# A nanobody against Pseudovibrio 6-carboxy-5,6,7,8-tetrahydropterin synthase

Target synthase: MYSVEISNHIMIAHSLKGEVFGPASQLHGLTAHVHVAIYAEELDENGIVIDIGNALDVLAEILHPFNYKNLDDLPQFRGRNTTVDFLCSYIYQRVCDAAYLHKLGREPGELSKVRVSISENPNARASYEAPLTASEAHE

Starting nanobody: QLQLVESGGGLVQAGGSMRLSCAASGTISKYIMGWHRQAPGKQRELVAKILNDMPLYDDSVKGRFTISRDNTKNTVYLQMNSLKVEDTAVYYCAAEGPGKKKKEYWGQGTQVTVSS

Structure prediction before any mutation:
């Protein structure tokens, strides 16, 4: 399976609810490095998975509302614990939505899956990976 | 048989603002919701559409128009700022099912007239 991976970063603040999080339950800041891999079984007529420029623009658009923000203040996360695990799945869904709006420059049915990974430091990375079919998103 | 009803159109001076609403007869959460417009003598064109909270705008309206949705009220909005005479058209709300079986539903339209 072919893939294209792109990345960007955000600077955020948040607090995580739950005793299990210890000091992370206090408001704190982090730089999150976000990686998005988009997969296809076959290359397109130009010999690529997708246009990297389009993919970078989509990721920047997805991340823009969070950058330099306290996530605790964002209404789209109200009632949600903004773990890096959750953020992976949220960003994954936004990439799928962009594909179905034809913002990636290739039909979503020609793409096989998306993997979103987030790291705060070099020692650990959380990820979410699922098929791009989005048919699951509109069930 | 999803029914869509637009409201909020009317007369506005260039540079002004207007908000259109589209009330749906049923749940809209799974649809791509959108606004199209048709000016006199022209073909209907996409203005904006939204899937969940991901929008897509035509280049002619980027930075001036904002699409949003409220799934609890089954309503879609189009906030139009910095209006130009060229924005004069009948504006139509649309709902499109995602995936291969694309069912489309259209409203009756609401007139927006921008005077110089």
């Amino acid at each position: 399976m072919y893939s294209v991976e792109i990345s960007n970063h955000i600077m955020i603040a948040h607090s995580l609810k739950g005793e299990v999080f210890g000091p992370a339950s206090q408001l704190h800041g982090l730089t999150a490095h976000v990686h998005v891999a988009i997969y296809a079984e076959e290359l397109d007529e130009n010999g690529i998975v997708i246009d990297i420029g389009n993919a970078l623009d989509v990721l920047a658009e997805i991340l823009h509302p969070f950058n330099y923000k306290n996530l605790d203040d964002l209404p789209q996360f109200r009632g949600r614990n903004t773990t890096v695990d959750f953020l992976c799945s949220y960003i994954y869904q936004r990439v799928c939505d962009a594909a179905y709006l034809h913002k990636l420059g290739r039909e979503p049915g020609e793409l096989s899956k998306v993997r979103v990974s987030i790291s705060e430091n070099p020692n650990a990375r959380a990820s979410y990976e699922a098929p791009l079919t989005a048919s699951e998103a509109h069930e | 048989q999803l029914q869509l009803v637009e409201s909020g159109g009317g007369l506005v001076q260039a540079g002004g603002s207007m908000r259109l609403s589209c009330a749906a007869s049923g749940t809209i959460s799974k649809y791509i919701m959108g606004w199209h417009r048709q000016a006199p003598g022209k073909q209907r064109e996409l203005v904006a559409k939204i899937l969940n909270d991901m929008p897509l705008y035509d280049d002619s309206v980027k930075g001036r128009f904002t699409i949003s949705r409220d799934n609890t009220k089954n309503t879609v909005y189009l906030q139009m700022n910095s209006l130009k005479v060229e924005d004069t058209a009948v504006y139509y709300c649309a709902a499109e099912g995602p995936g291969k079986k694309k069912k489309e539903y259209w409203g009756q339209g609401t007139q927006v007239t921008v005077s110089s």

The starting site comprised target helix residues I62, Y90, R94, D97, A98 and L101, along with loop residue K103. The binder met it mostly through CDR2, with I32 of CDR1 also resting on target L101. Numbering is sequential along each chain and follows no antibody scheme. All structures and binding effects here were computed, and none was measured.

## CDR2 at the charged helix face

The first variant was N52D/D53G. Binder N52 had packed against and hydrogen-bonded to target D97, while binder D53, also near that acid, had a hydrogen bond to target Y90 and a salt bridge to target R94. The takeaway was that predicted binding deteriorated. G53 made no stable contact, and D52 put a negative charge beside target D97. Repulsion, the lost bonds or both may have been responsible.

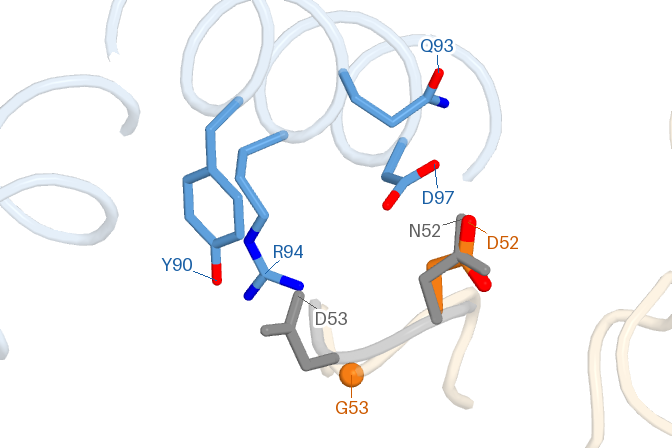
N52D/D53G is shown near target Y90, R94 and D97, with old side chains gray, new ones orange and target residues blue. Dashes in these pictures mark polar contacts in a single prediction; some don't hold up in repeat predictions, and the text doesn't count them.

## CDR1 and CDR3 at the target's tail

S29A/K30N changed CDR1, where S29 had no stable contact and K30 grazed target H138. Relative to the working design, still the starting sequence, it was predicted to bind about the same. A29 stayed free and N30 lay against target S135, apparently trading one minor contact for another. Neither mutation was kept.

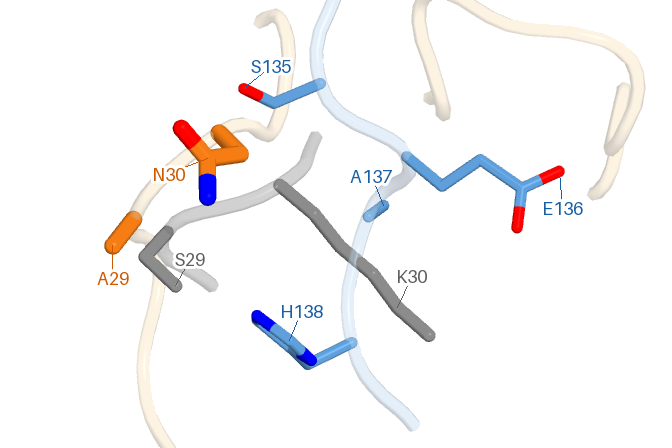
S29A/K30N is shown with target S135, E136, A137 and H138.

G99R replaced a CDR3 glycine that had no lasting contact. The modelled binder held on about as tightly as before, and the mutation was set aside. R99 formed salt bridges with target E136 and E139, but exposed charge pairs may barely repay the cost of displacing water.

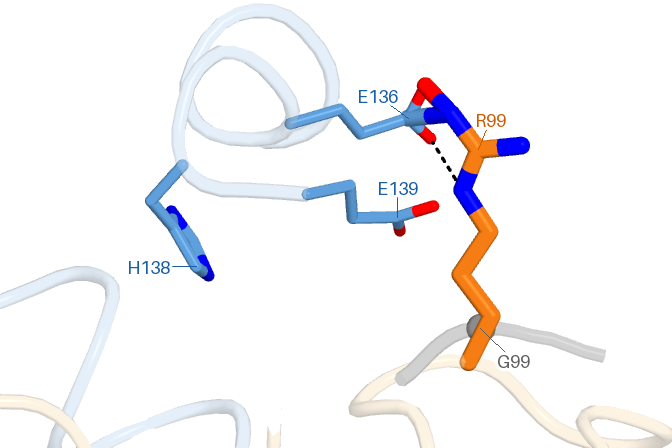
G99R is shown with target E136, H138 and E139.

## Around target L101 and K103, and the flanking loops

L56V shortened a CDR2 side chain that had rested on target K103. The variant was predicted to associate less readily than the working design. V56 touched both target L101 and K103, so the contacts did not explain the loss.

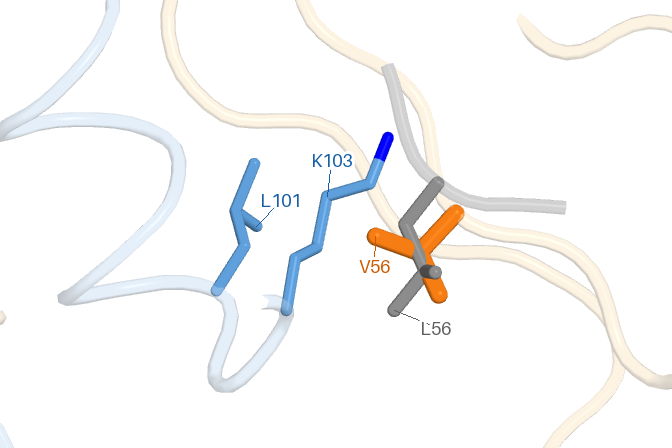
L56V is shown with target L101 and K103.

K49V removed a CDR2 lysine that had lain against target L101. Predicted binding deteriorated sharply. No reliable pose emerged from which to read new contacts, but valine may have lacked the reach or polar tip that this position needed.

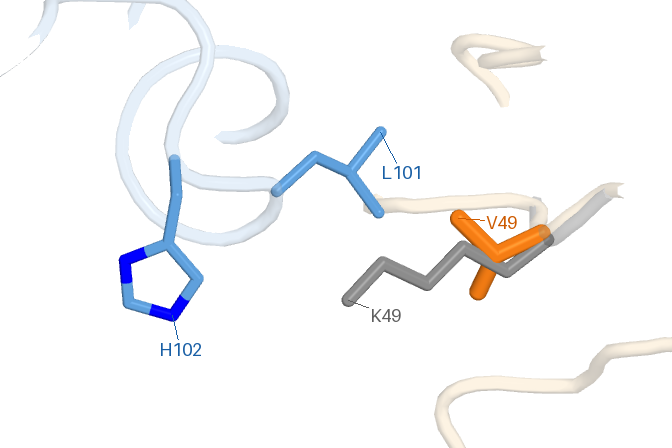
The K49V variant is laid onto the earlier design's pose beside target L101 and H102.

M54N altered the CDR2 methionine nestled among target I62, R94, D97, A98, L101 and K103. Relative to the working design, it was expected to bind far worse. The binder could not be placed with confidence. A short, polar amide was probably a poor substitute for a flexible, nonpolar chain fitted between helices.

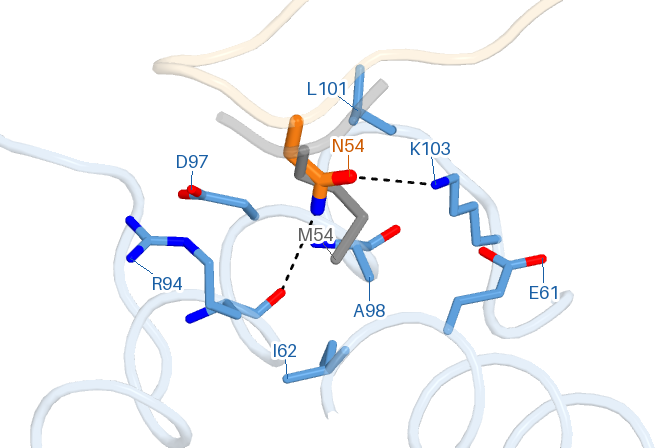
M54N is shown with target I62, R94, D97, A98, L101 and K103.

P55T changed a CDR2 proline whose backbone had hydrogen-bonded to target K103. Afterward, the modelled binder held on more tightly, and this became the working design. T55 preserved the bond. Binder I32 gained contact with target Y100, and binder M54 exchanged target A98 and L101 for E61. Removing the proline ring may have let the loop settle differently.

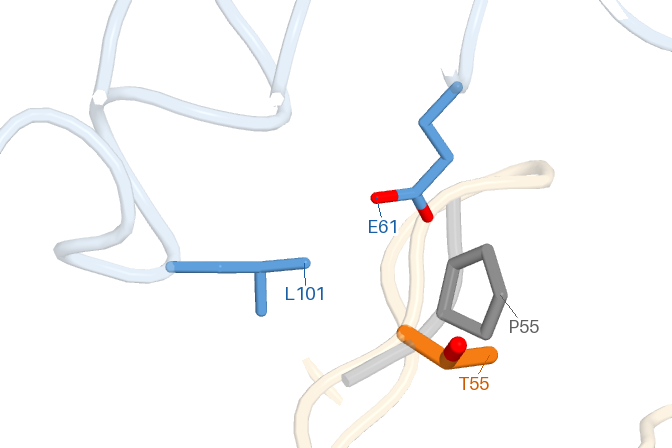
P55T is shown with target E61 and L101.

K30N/L56A/G99R spanned all three CDRs. Binder K30 and G99 had no stable contacts, and L56 by then only brushed target L101 and K103. The variant was predicted to associate more readily, and all three mutations were carried forward. N30 remained free, A56 sat against target K103, and R99 packed and formed a salt bridge with target E136. Binder M54 lost touch with target E61. No mutation was tested alone in this background, so none could take the credit.

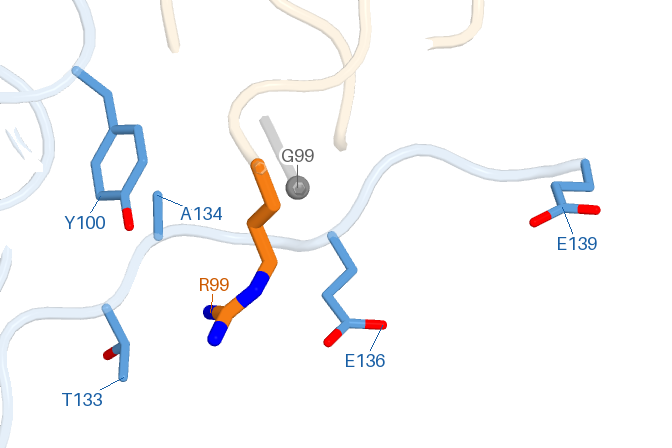
G99R is shown with target Y100, A134, E136 and E139.

## CDR2 opposite target D97

N52E replaced the asparagine that still packed against and hydrogen-bonded to target D97. The computed result was weaker binding. E52 only skimmed target R94 and D97. Binder M54 regained target A98, L101 and K103, binder D53 moved clear of target D97, and binder R99 lost its salt bridge. As with the earlier aspartate, an acid facing target D97 may have been unfavorable.

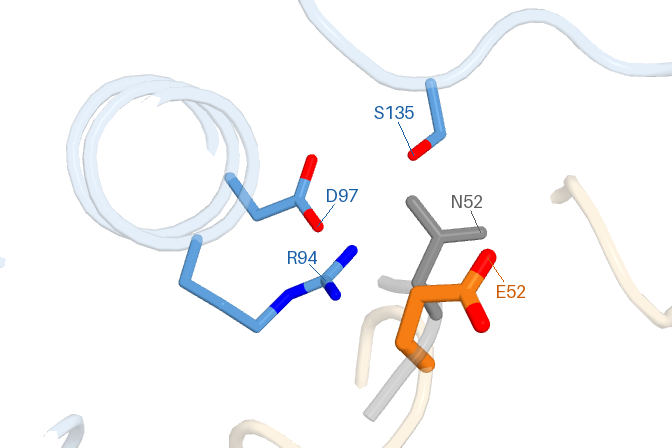
N52E is shown with target R94, D97 and S135.

N52G removed that same hydrogen-bonding side chain altogether. Relative to the working design, it was predicted to bind better and was adopted. G52 scarcely reached target D97, and binder R99 again lost its salt bridge, while binder M54 recovered target E61. Binder D53 no longer sat close to target D97. Glycine may have eased that repulsion without adding another acid, as glutamate had done.

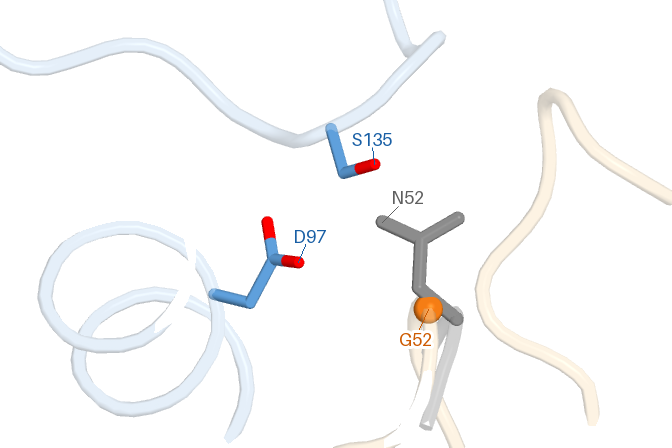
N52G is shown with target D97 and S135.

## The CDR1 edge

N30G removed a side chain with no persistent target contact. The modelled binder held on about as tightly as the working design, which kept N30. G30 lightly touched target S135 and E136, probably too little to matter.

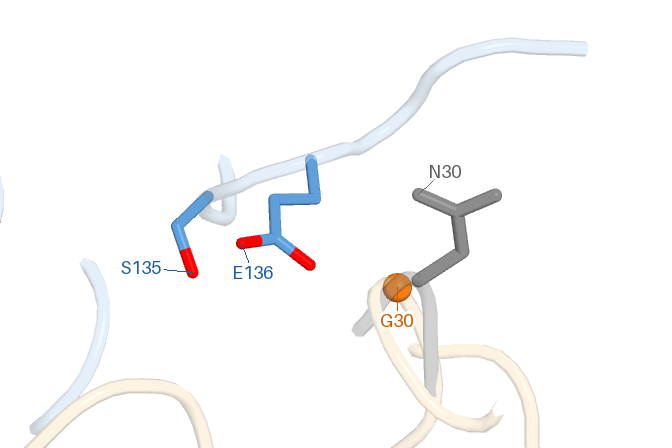
N30G is shown with target S135 and E136.

S29A, this time alone, changed a serine that had no steady partner on the target. The variant was expected to associate about as readily and was not retained. A29 found no partner either, suggesting that the hydroxyl had contributed little.

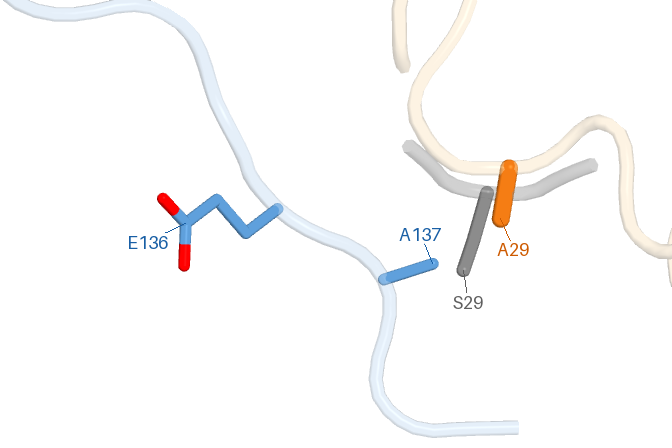
S29A is shown with target E136 and A137.

S29T added a methyl group to the same unengaged serine. Predicted binding held steady, and the working design stayed as it was. T29 also made no lasting contact, consistent with a peripheral position that tolerated small residues.

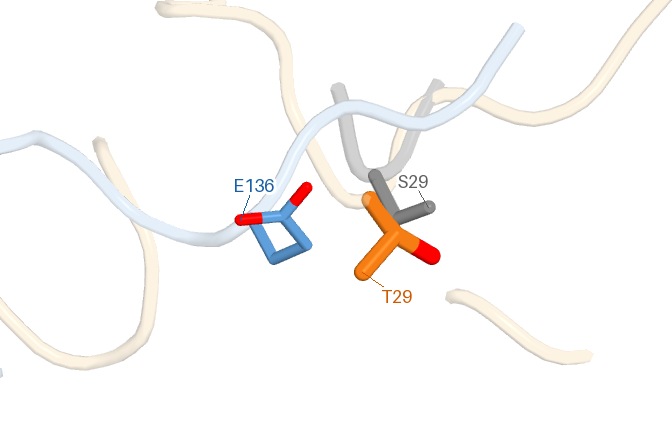
S29T is shown with target E136.

## The CDR2 core and its surroundings

I50T/L51Y/D53T returned to CDR2. I50 had grazed target L101, L51 had packed against target D97, Y100 and L101, and D53 had paired with target R94. Relative to the working design, predicted binding was far worse. T50 still grazed target L101, while Y51 kept the leucine's partners, reached target A134 and hydrogen-bonded to the backbone of target S135. Binder Y31 met target A137, and binder R99 regained its salt bridge. T53, however, only brushed target R94 and D97. Losing the D53 salt bridge may have outweighed the additions, though the other mutations could also have hurt.

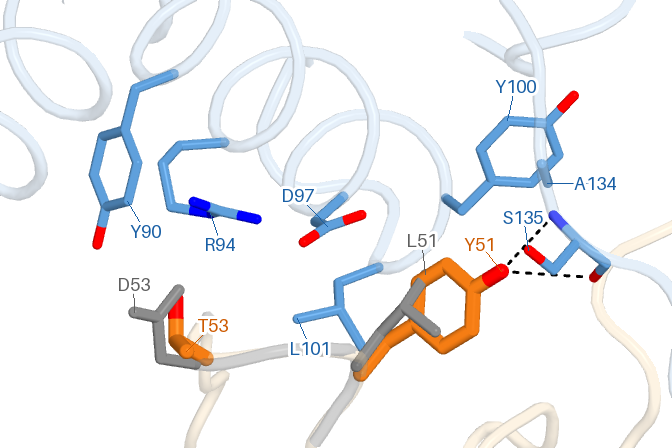
L51Y and D53T are shown with target R94, D97, Y100, L101, A134 and S135.

S29A/G97D changed a CDR1 and a CDR3 residue, neither in stable contact with the target. The modelled binder then held on more tightly, and both mutations were kept. A29 just reached target A137, and binder N30 gained a hydrogen bond to that residue's backbone. The binder's new D97 made no lasting contact. Because S29A alone had been neutral in this background, G97D probably mattered, by itself or in combination, perhaps by reshaping the loops.

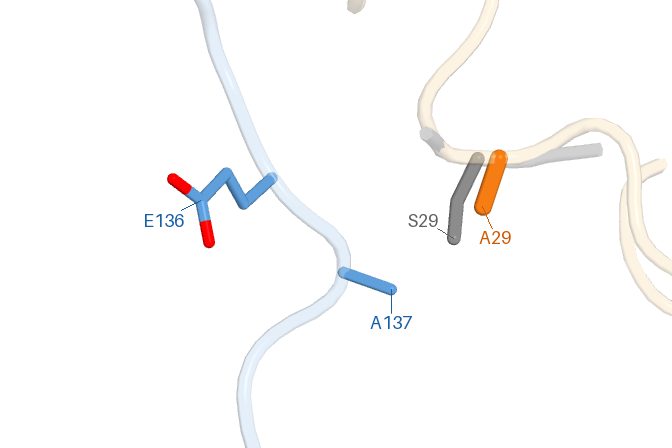
S29A is shown beside target E136 and A137.

L51H/M54W put rings into CDR2. L51 had rested on target D97, Y100 and L101, and M54 on target E61, I62, R94 and D97. The variant was predicted to associate far less readily than the working design. It gave no dependable pose. Histidine may have been too polar or tryptophan too bulky, but their effects could not be separated.

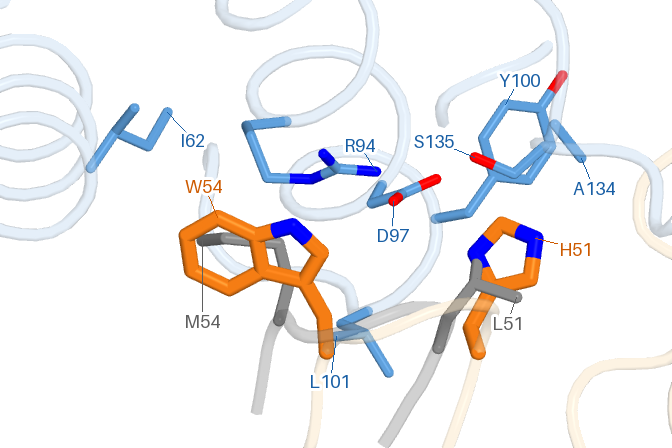
L51H/M54W is shown with target I62, R94, D97, Y100 and L101.

## The whole interface

The best design carried S29A/K30N/N52G/P55T/L56A/G97D/G99R. It was predicted to bind far better than the start, with a confidently modelled interface.

Final nanobody: QLQLVESGGGLVQAGGSMRLSCAASGTIANYIMGWHRQAPGKQRELVAKILGDMTAYDDSVKGRFTISRDNTKNTVYLQMNSLKVEDTAVYYCAAEDPRKKKKEYWGQGTQVTVSS

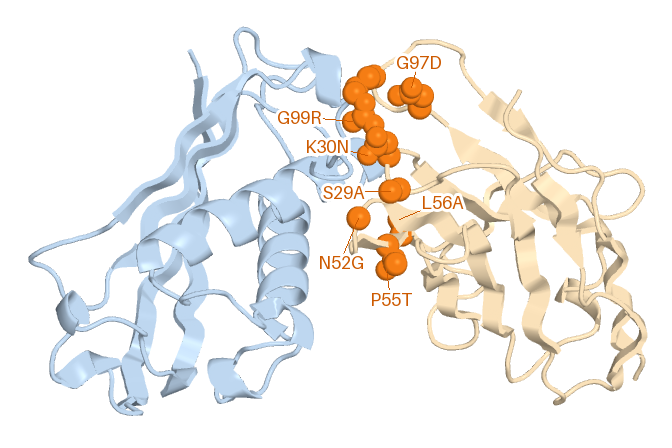
The final complex is shown with the target pale blue, the binder pale orange and side chains that differ from the start as orange spheres.

The predictions favored an interface carried by CDR2: leucine at binder position 51 against target Y100 and L101, flexible methionine at 54 between the target helices, and aspartate at 53 paired with target R94. They also favored lysine at binder position 49, which in the final model lay along target L101 and hydrogen-bonded to its backbone and to target H102.

Around that core, the preferred binder residues were small: glycine at 52, threonine at 55 with its backbone bonded to target K103, and alanine at 56, although the last was tested only in combination. At the rim, binder I32 and P98 rested on target Y100, and binder N30 bonded to the target's tail. Aspartate at binder position 97 appeared to help indirectly.

The predictions argued against acids at binder position 52, valine at 49 or 56, and asparagine at 54. They also disfavored the combinations that removed binder D53 or put rings at 51 and 54. Extra salt bridges to the target's acidic tail did not by themselves improve predicted binding.